Tuning a minibinder against a bacterial VOC domain-containing protein

The target is a bacterial VOC domain-containing protein: MIDHITLHVSNAERSIAFYTKALSPLGYIPKAHHEPTIGFGVDDGTPRSDFYISPMDDPAQQPIPTHIAFRATNEQAVRDFYEAAITAGGMDNGRPGPRAYHSGYYAAFVLDPDGNNIEAVTDWSHTSQS

The binder starts as: GKSLKEEMEELLEEAFKEAKKKGKSKYFGYAYAYYLAQKNGKPPLADLVFAYLSPEGYKNDKKDKELYEKQKKNKEKIIKKAEEEYKKQ

Computed backbone of the complex, before any changes:
């Protein structure tokens, strides 16, 4: 089980604004920070954060794009994530819809300000209605 | 009554005061203001907070002129939509 991820970004203000809006439909809120890093986590009454944003250690370097998938509670949360992320300045990388990966897989993909492929996904592991 | 921008300015002042009192960064202050607006059932206020929170960052990204112009237009759309929704309340 992964405890947390730290994403290094080229522009902290831009990325924090993006993720604040994009992850809100997934129940994420700002919880922790250790200058210059901020942590986000699900609003569950605990101090736990599992997604951190930090500026590049060397500001002359560009981050290498990666892929991160966040769990969504249902298909509507996936769609709401997609719309929020596009509004926040992300680029479409896969509209909300079913995927043939495994049972009940429903996902959307948006490129963040640095080109990271950010996914929201729900699948068979959620008791969603159909 | 208060304009949506006046509400935003008051919210940001409160959020940054709380961030500073707790020794937290300005990045936390921006995200906290957005969260407070959402939690209090004020989506137009949250969208306005988002639109104004990184104007300096977007401005400084002139190395990618297309991204800068896209984000500037996006900010204008968000502000317009937020003010329209605010008037319905």
């Amino acid at each position: 089980m992964i405890d947390h991820i730290t994403l290094h970004v080229s522009n902290a203000e831009r990325s924090i604004a993006f993720y604040t809006k994009a992850l809100s439909p997934l129940g994420y809120i700002p919880k922790a920070h250790h200058e210059p890093t901020i942590g986000f986590g699900v609003d569950d009454g605990t101090p736990r954060s599992d997604f951190y944003i930090s500026p590049m250690d060397d500001p002359a370097q560009q981050p290498i794009p990666t892929h991160i998938a966040f769990r969504a509670t249902n298909e509507q949360a996936v769609r709401d994530f997609y719309e929020a992320a596009i509004t926040a300045g992300g680029m479409d990388n896969g509209r909300p819809g079913p995927r043939a990966y495994h049972s009940g897989y429903y996902a959307a993909f948006v490129l963040d300000p640095d080109g990271n492929n950010i996914e929201a996904v729900t699948d068979w592991s959620h008791t969603s209605q159909s | 009554g208060k304009s949506l921008k006046e509400e935003m300015e008051e919210l940001l002042e409160e959020a940054f005061k709380e961030a500073k009192k707790k020794g937290k960064s300005k990045y936390f202050g921006y995200a906290y203001a957005y969260y407070l607006a959402q939690k209090n059932g004020k989506p137009p206020l949250a969208d306005l907070v988002f639109a104004y929170l990184s104007p300096e960052g977007y401005k400084n990204d002139k190395k990618d002129k297309e991204l800068y112009e896209k984000q500037k237009k996006n900010k204008e759309k968000i502000i317009k939509k937020a003010e329209e929704e605010y008037k319905k309340q």

Every structure here is computed, and each reported effect reflects a model's rating of the predicted interface, not a measurement.

1. What happens when the binder takes K26H, A31G and N74Y together? K26 has no lasting hold on the target, A31 rests against the target's T20 and P30, and N74 hydrogen-bonds to the backbone of target T87. The design is a poorer predicted binder than the start. The model can no longer place it with confidence, so there are no new contacts to read. Glycine removes a methyl group and tends to loosen a helix, which may matter, but the blame could lie with any of the mutations.

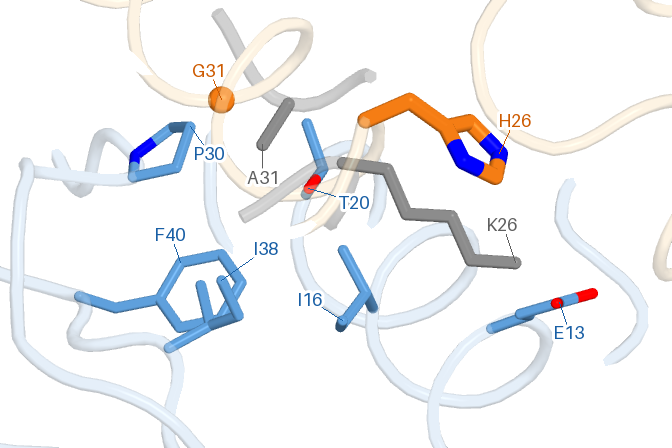
A31G and K26H with target I16, T20, P30 and I38; in the close-ups, old side chains are gray, new ones orange and target residues blue. In every panel, a dashed line is a polar contact in that particular model; the text follows the consensus of the predictions, so the two can differ.

2. How does the starting design respond to S25R, Y32R and E56S? S25, in a loop, grazes the target's E35, Y32 brushes target P30, and E56 makes no regular contact. The result is again a poorer predicted binder, with an uncertain placement. Adding two arginines and removing a glutamate makes the binder more positive and changes its shape, but these effects cannot be separated.

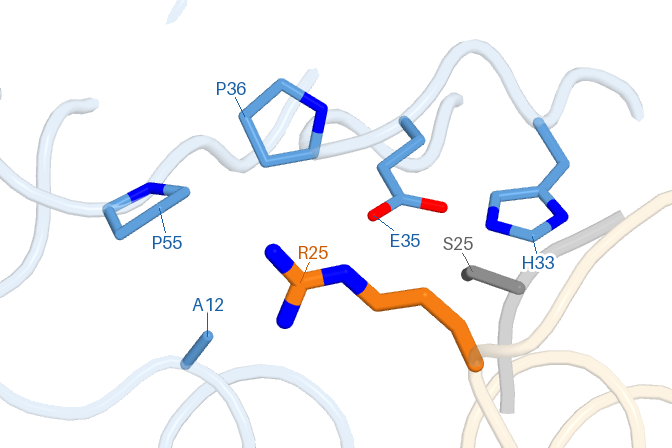
S25R with target H33, E35 and P36.

3. What about K24H, A31M and I78T? Loop residue K24 leans on the target's H33, A31 on target T20 and P30, and I78 on target T87. This design is neither a better nor a poorer predicted binder. M31 keeps the alanine's partners and reaches target I16, I38 and F40, while H24 and T78 only skim their old partners. Elsewhere, binder L53 meets target T20, and binder K70 and Q71 hydrogen-bond to the target backbone at G90 and G89. There seems to be room for a longer nonpolar side chain at 31, and gains may be offsetting losses. The start remains the running best.

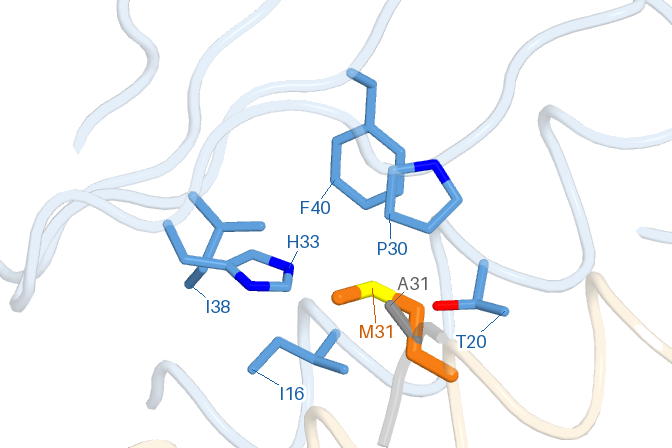
A31M with target I16, T20, P30, I38 and F40.

4. Does Q38S matter? Q38, in the binder's second helix, only grazes the target's S24. Predicted binding is essentially unchanged, and the mutation is not kept. Serine grazes the same residue. Binder S25 and Y34 gain hydrogen bonds to target H33 and K21, while binder Y35 leaves target P30. So marginal a position probably asks little of its side chain.

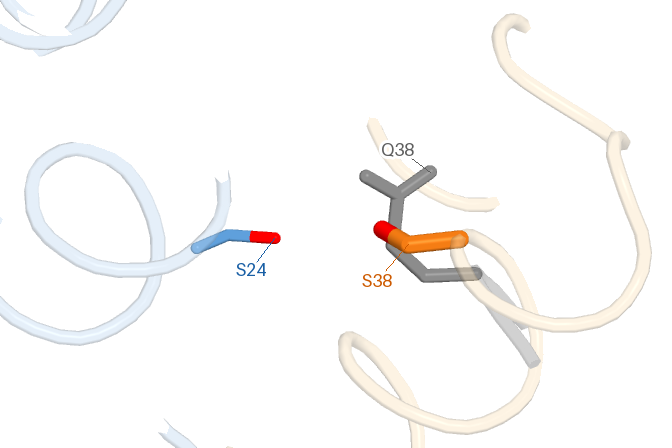
Q38S with target S24.

5. What follows from Y32R, G57M and Q71Y? Y32 lightly touches the target's P30, G57 lies just within reach of target N11 and E13, and Q71 has no consistent partner. A poorer predicted binder comes out, and its position on the target is unresolved. Methionine may crowd a close approach that glycine allows. Y32R is also shared with design 2, which makes it a suspect, though it is never tested alone.

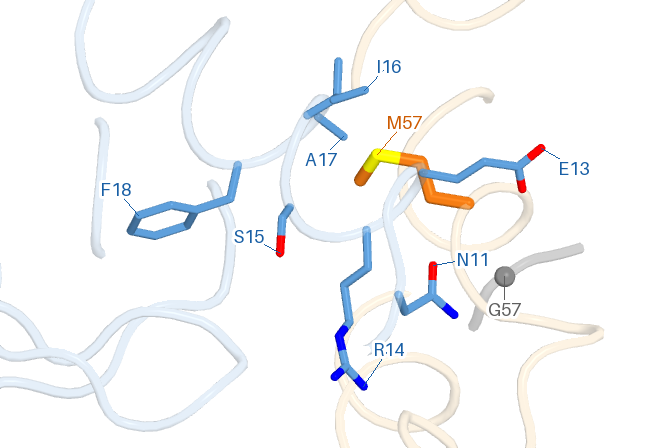
G57M, laid onto the earlier design's pose, with target N11, E13, R14 and A17.

6. What does P55L do? P55 sits in the binder's third helix and makes no sustained contact with the target. The design is a far better predicted binder and becomes the running best. Leucine does not engage the target either, but other residues do: binder Y27 hydrogen-bonds to target E13, F28 reaches target A32, and L53 meets target I16. The bond from binder N74 to target T87 disappears. Proline lacks the backbone NH that a helix uses for hydrogen bonding, so replacing it probably steadies the helix that presents F50, L53, Y58 and D61.

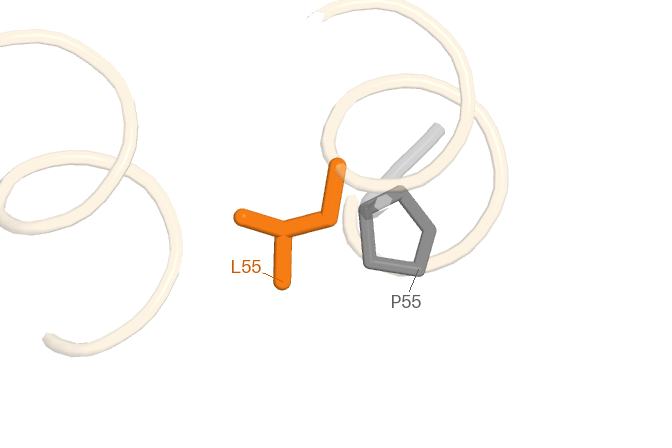
P55L, with no target residue near enough to be drawn.

7. With L55 in place, what is the effect of E6K? E6, in the first helix, has no regular partner on the target. As a predicted binder, the design is level with the running best, which stays as it is. Lysine finds no partner either, and binder F28 loses touch with target H33. A charge reversal away from the interface apparently matters little here.

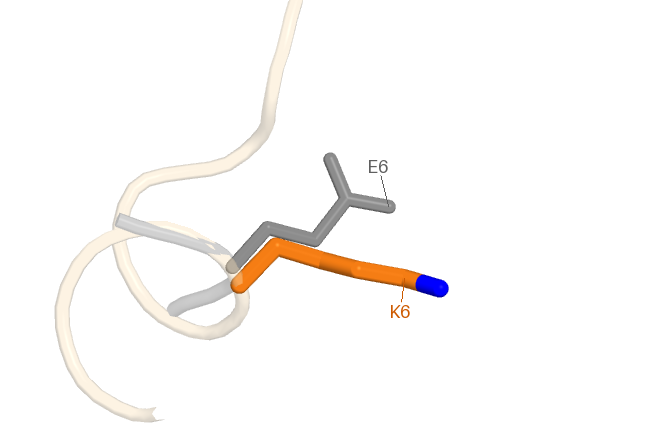
E6K, with no target residue within drawing range.

8. How does F50H fare? F50, in the third helix, nestles against the target's A17, K21 and A88. Histidine makes the design a poorer predicted binder. It keeps K21 and A88 and hydrogen-bonds to the backbone of A17, but the contacts that Y27, F28 and L53 gained in design 6 vanish. The alanine methyl groups and the hydrocarbon stem of the lysine probably suit a larger, nonpolar ring, and the new hydrogen bond does not appear to compensate.

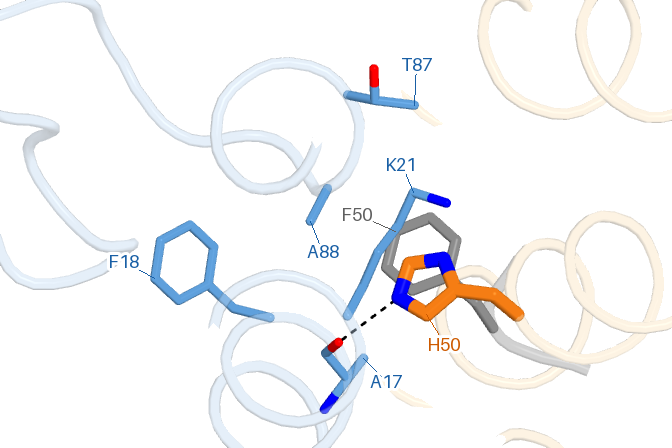
F50H with target A17, K21 and A88.

9. Does K63R make a difference? K63 lies in a binder loop and brushes the target's Q62. The prediction hardly moves, and the running best stands. Arginine hydrogen-bonds to Q62 but also brings its positive charge near target R14, while binder F28 slips off target A32. The new bond and the repulsion may roughly cancel.

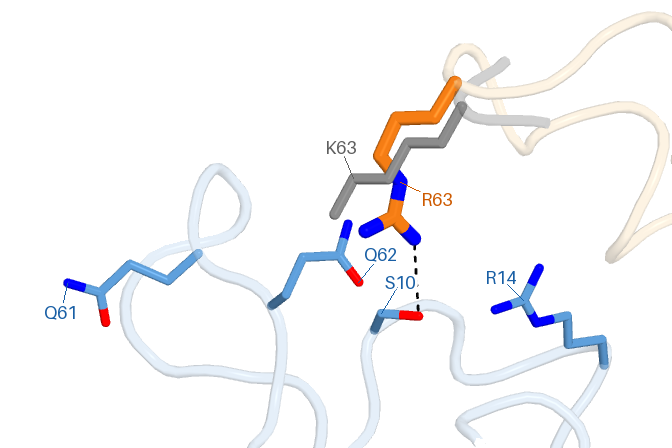
K63R with target R14 and Q62.

10. What comes of L53F? L53, in the third helix, lies against E13, I16 and A17 on a target helix. This is a better predicted binder, and it takes over as the running best. Phenylalanine retains I16 and A17 but not E13, and binder F28 leaves target A32. The gain is therefore not a matter of extra partners; more likely, the broad ring covers this nonpolar patch better than leucine does.

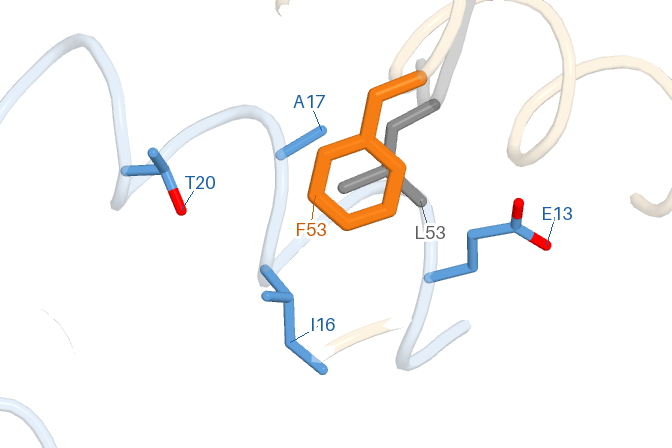
L53F with target E13, I16, A17 and T20.

11. With F53 now included, how does Y34Q turn out? Y34, in the second helix, lies across the target's T20 and K21. The design is a far poorer predicted binder. Glutamine holds only T20. Binder S25 and Y35 lose hydrogen bonds to target H33 and D43, and binder Y32 leaves target P30, although Y27 and Y35 pick up target I16 and P30. The ring probably both covers the lysine's stem and seats the second helix, which a flexible amide does less well.

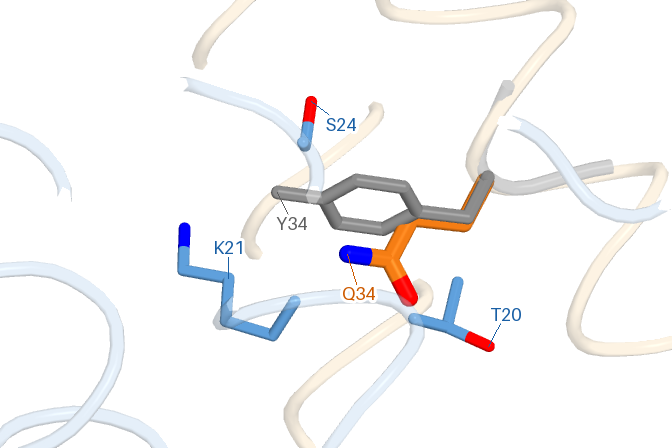
Y34Q with target T20, K21 and S24.

12. The binder's Y58, in the third helix, rests against the target's R14, so what happens with Y58D? It yields a far poorer predicted binder. Aspartate scarcely reaches the arginine and forms no salt bridge, despite their opposite charges. An aromatic ring offers arginine a broad face to lie on, and a short acid apparently cannot replace that surface.

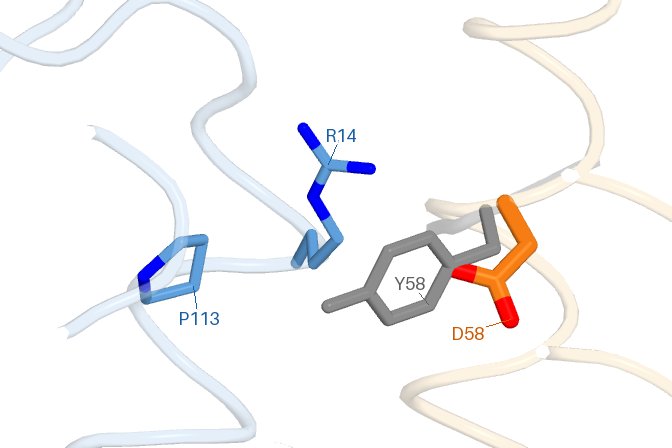
Y58D with target R14 and P113.

13. And D61W, where the third helix's D61 forms a salt bridge with that same target R14? Here the binder is predicted to be far poorer, and the model cannot settle on where it sits. Tryptophan removes the negative charge and adds a great deal of bulk, either of which could be responsible. Together with design 12, this suggests that R14 favors a ring at 58 and an acid at 61.

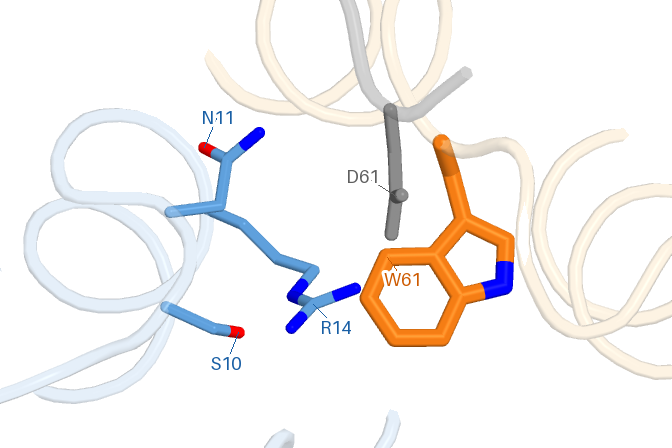
D61W with target S10, N11 and R14.

14. What is the consequence of L67Q? L67, in the fourth helix, makes only glancing contact with the target's R14. The mutation gives a poorer predicted binder. Glutamine keeps no stable contact, but so small a change hardly explains the result. Leucine may help hold the binder's own helices together.

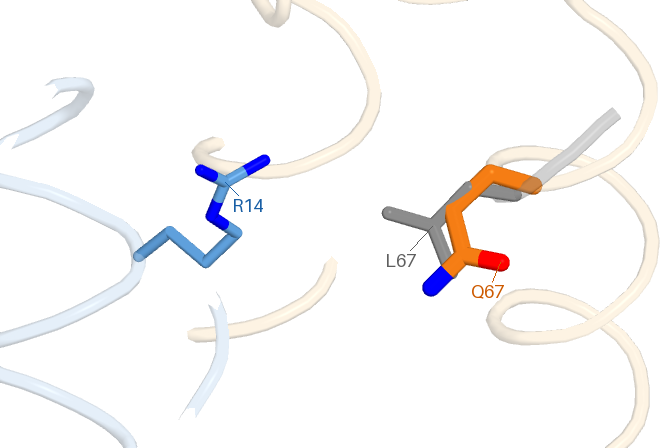
L67Q with target R14.

15. How about F28L? F28, in the second helix, spreads over P30, K31, H33 and I38 on the target's strands. A poorer predicted binder results. Leucine keeps P30 and I38 but gives up K31 and H33, while binder Y27 gains target I16. Being nonpolar seems insufficient here, since spanning this surface probably takes the width of a ring.

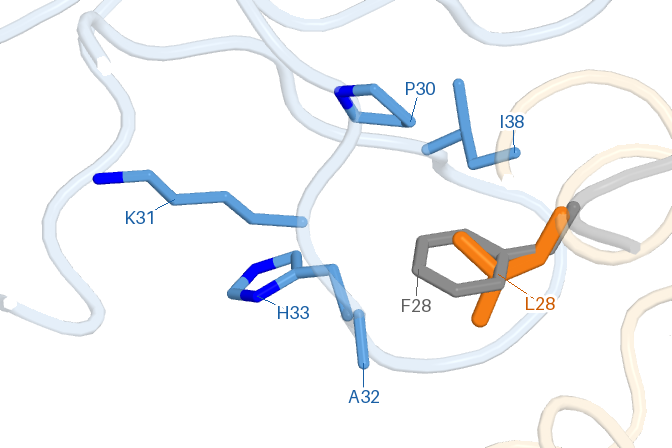
F28L with target P30, K31, H33 and I38.

16. What do Q38S, P43K and K63E do in combination? Q38 grazes the target's S24, P43 in the third helix has no persistent contact, and K63 brushes target P59 and Q62. The design is a better predicted binder, and all three mutations pass into the running best. S38 still grazes S24, and neither K43 nor E63 holds the target. Binder D61 adds a hydrogen bond to target N11 and closer contact with R14, while binder Y32 leaves target P30. Removing another helical proline may help, as may removing a positive charge near R14. Q38S alone was neutral in an earlier design, but no single mutation can be credited.

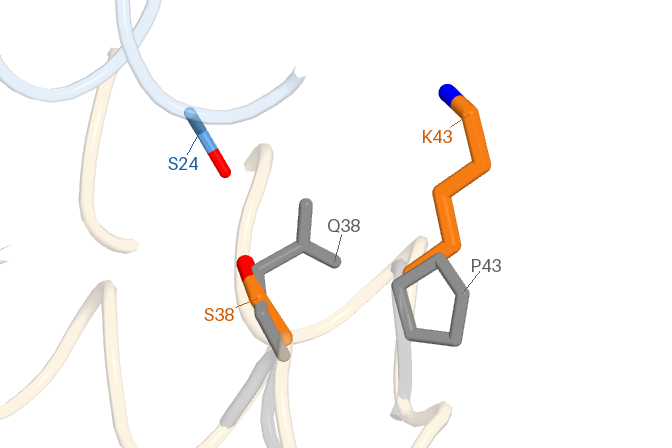
Q38S and P43K with target S24.

17. Where does S54T lead? S54, in the third helix, just reaches the target's A17. With one added methyl group, the design is a far poorer predicted binder. Threonine touches A17 just as lightly. Binder F50 loses A17, while Y34 gains a hydrogen bond to target K21 and F53 meets target T20. These shifts do not readily explain so large a drop. Threonine's branch may crowd a tight space or strain the helix.

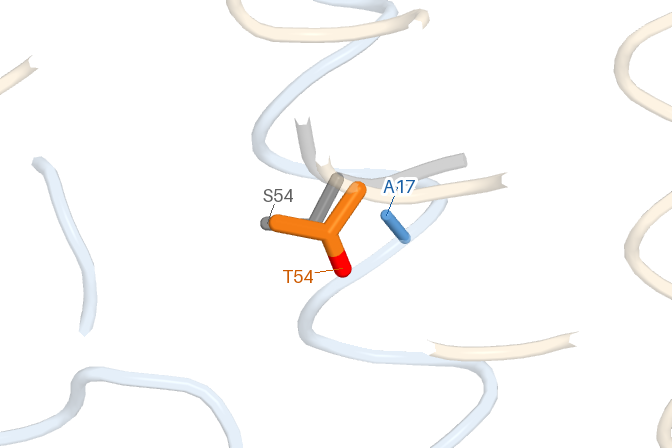
S54T with target A17.

18. What does Y35D bring? Y35, in the second helix, leans on the target's I29 and hydrogen-bonds to target D43. The design is a poorer predicted binder than the running best. Aspartate still touches I29 but loses the hydrogen bond, and binder K39 forms a salt bridge with D43. That bridge apparently cannot make up for losing the ring and putting one acid near another.

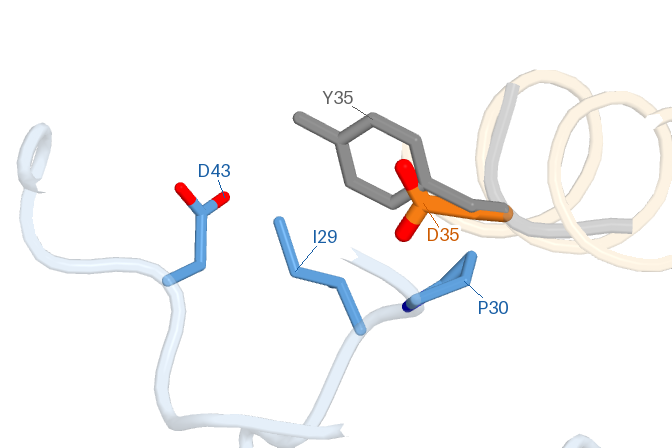
Y35D with target I29, P30 and D43.

The best design overall is design 16, which carries Q38S, P43K, L53F, P55L and K63E. It is a far better predicted binder than the start, and its interface is modelled with confidence: GKSLKEEMEELLEEAFKEAKKKGKSKYFGYAYAYYLASKNGKKPLADLVFAYFSLEGYKNDKEDKELYEKQKKNKEKIIKKAEEEYKKQ

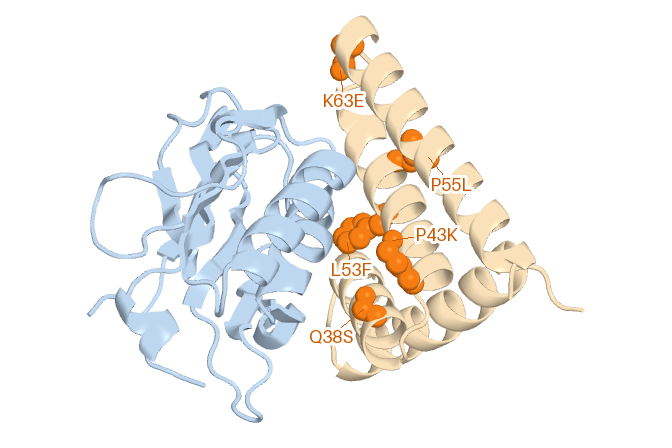
The final complex, with the target pale blue, the binder pale orange and the side chains that differ from the start as orange spheres.

What, then, does this target want? The predictions favor aromatic side chains on the binder's second and third helices. F28 spans the target's strands around P30 and I38, and Y35 joins target I29 and D43. Along the target's helix, Y34 covers T20 and K21, F50 covers A17 and K21, and F53 covers I16 and A17. Target R14 is best served by a ring at binder position 58 and an acid at 61. Binder D47 pairs with target K21, and Y27 and N60 hydrogen-bond to target E13, though these positions are never varied.

The predictions also favor leucine over proline at 55, leucine over glutamine at 67, serine over threonine at 54 and, less certainly, glycine at 57. They argue against trading the interface rings for smaller or more polar groups, even when a new hydrogen bond or salt bridge appears, and against replacing the acid at 61 with a bulky neutral residue.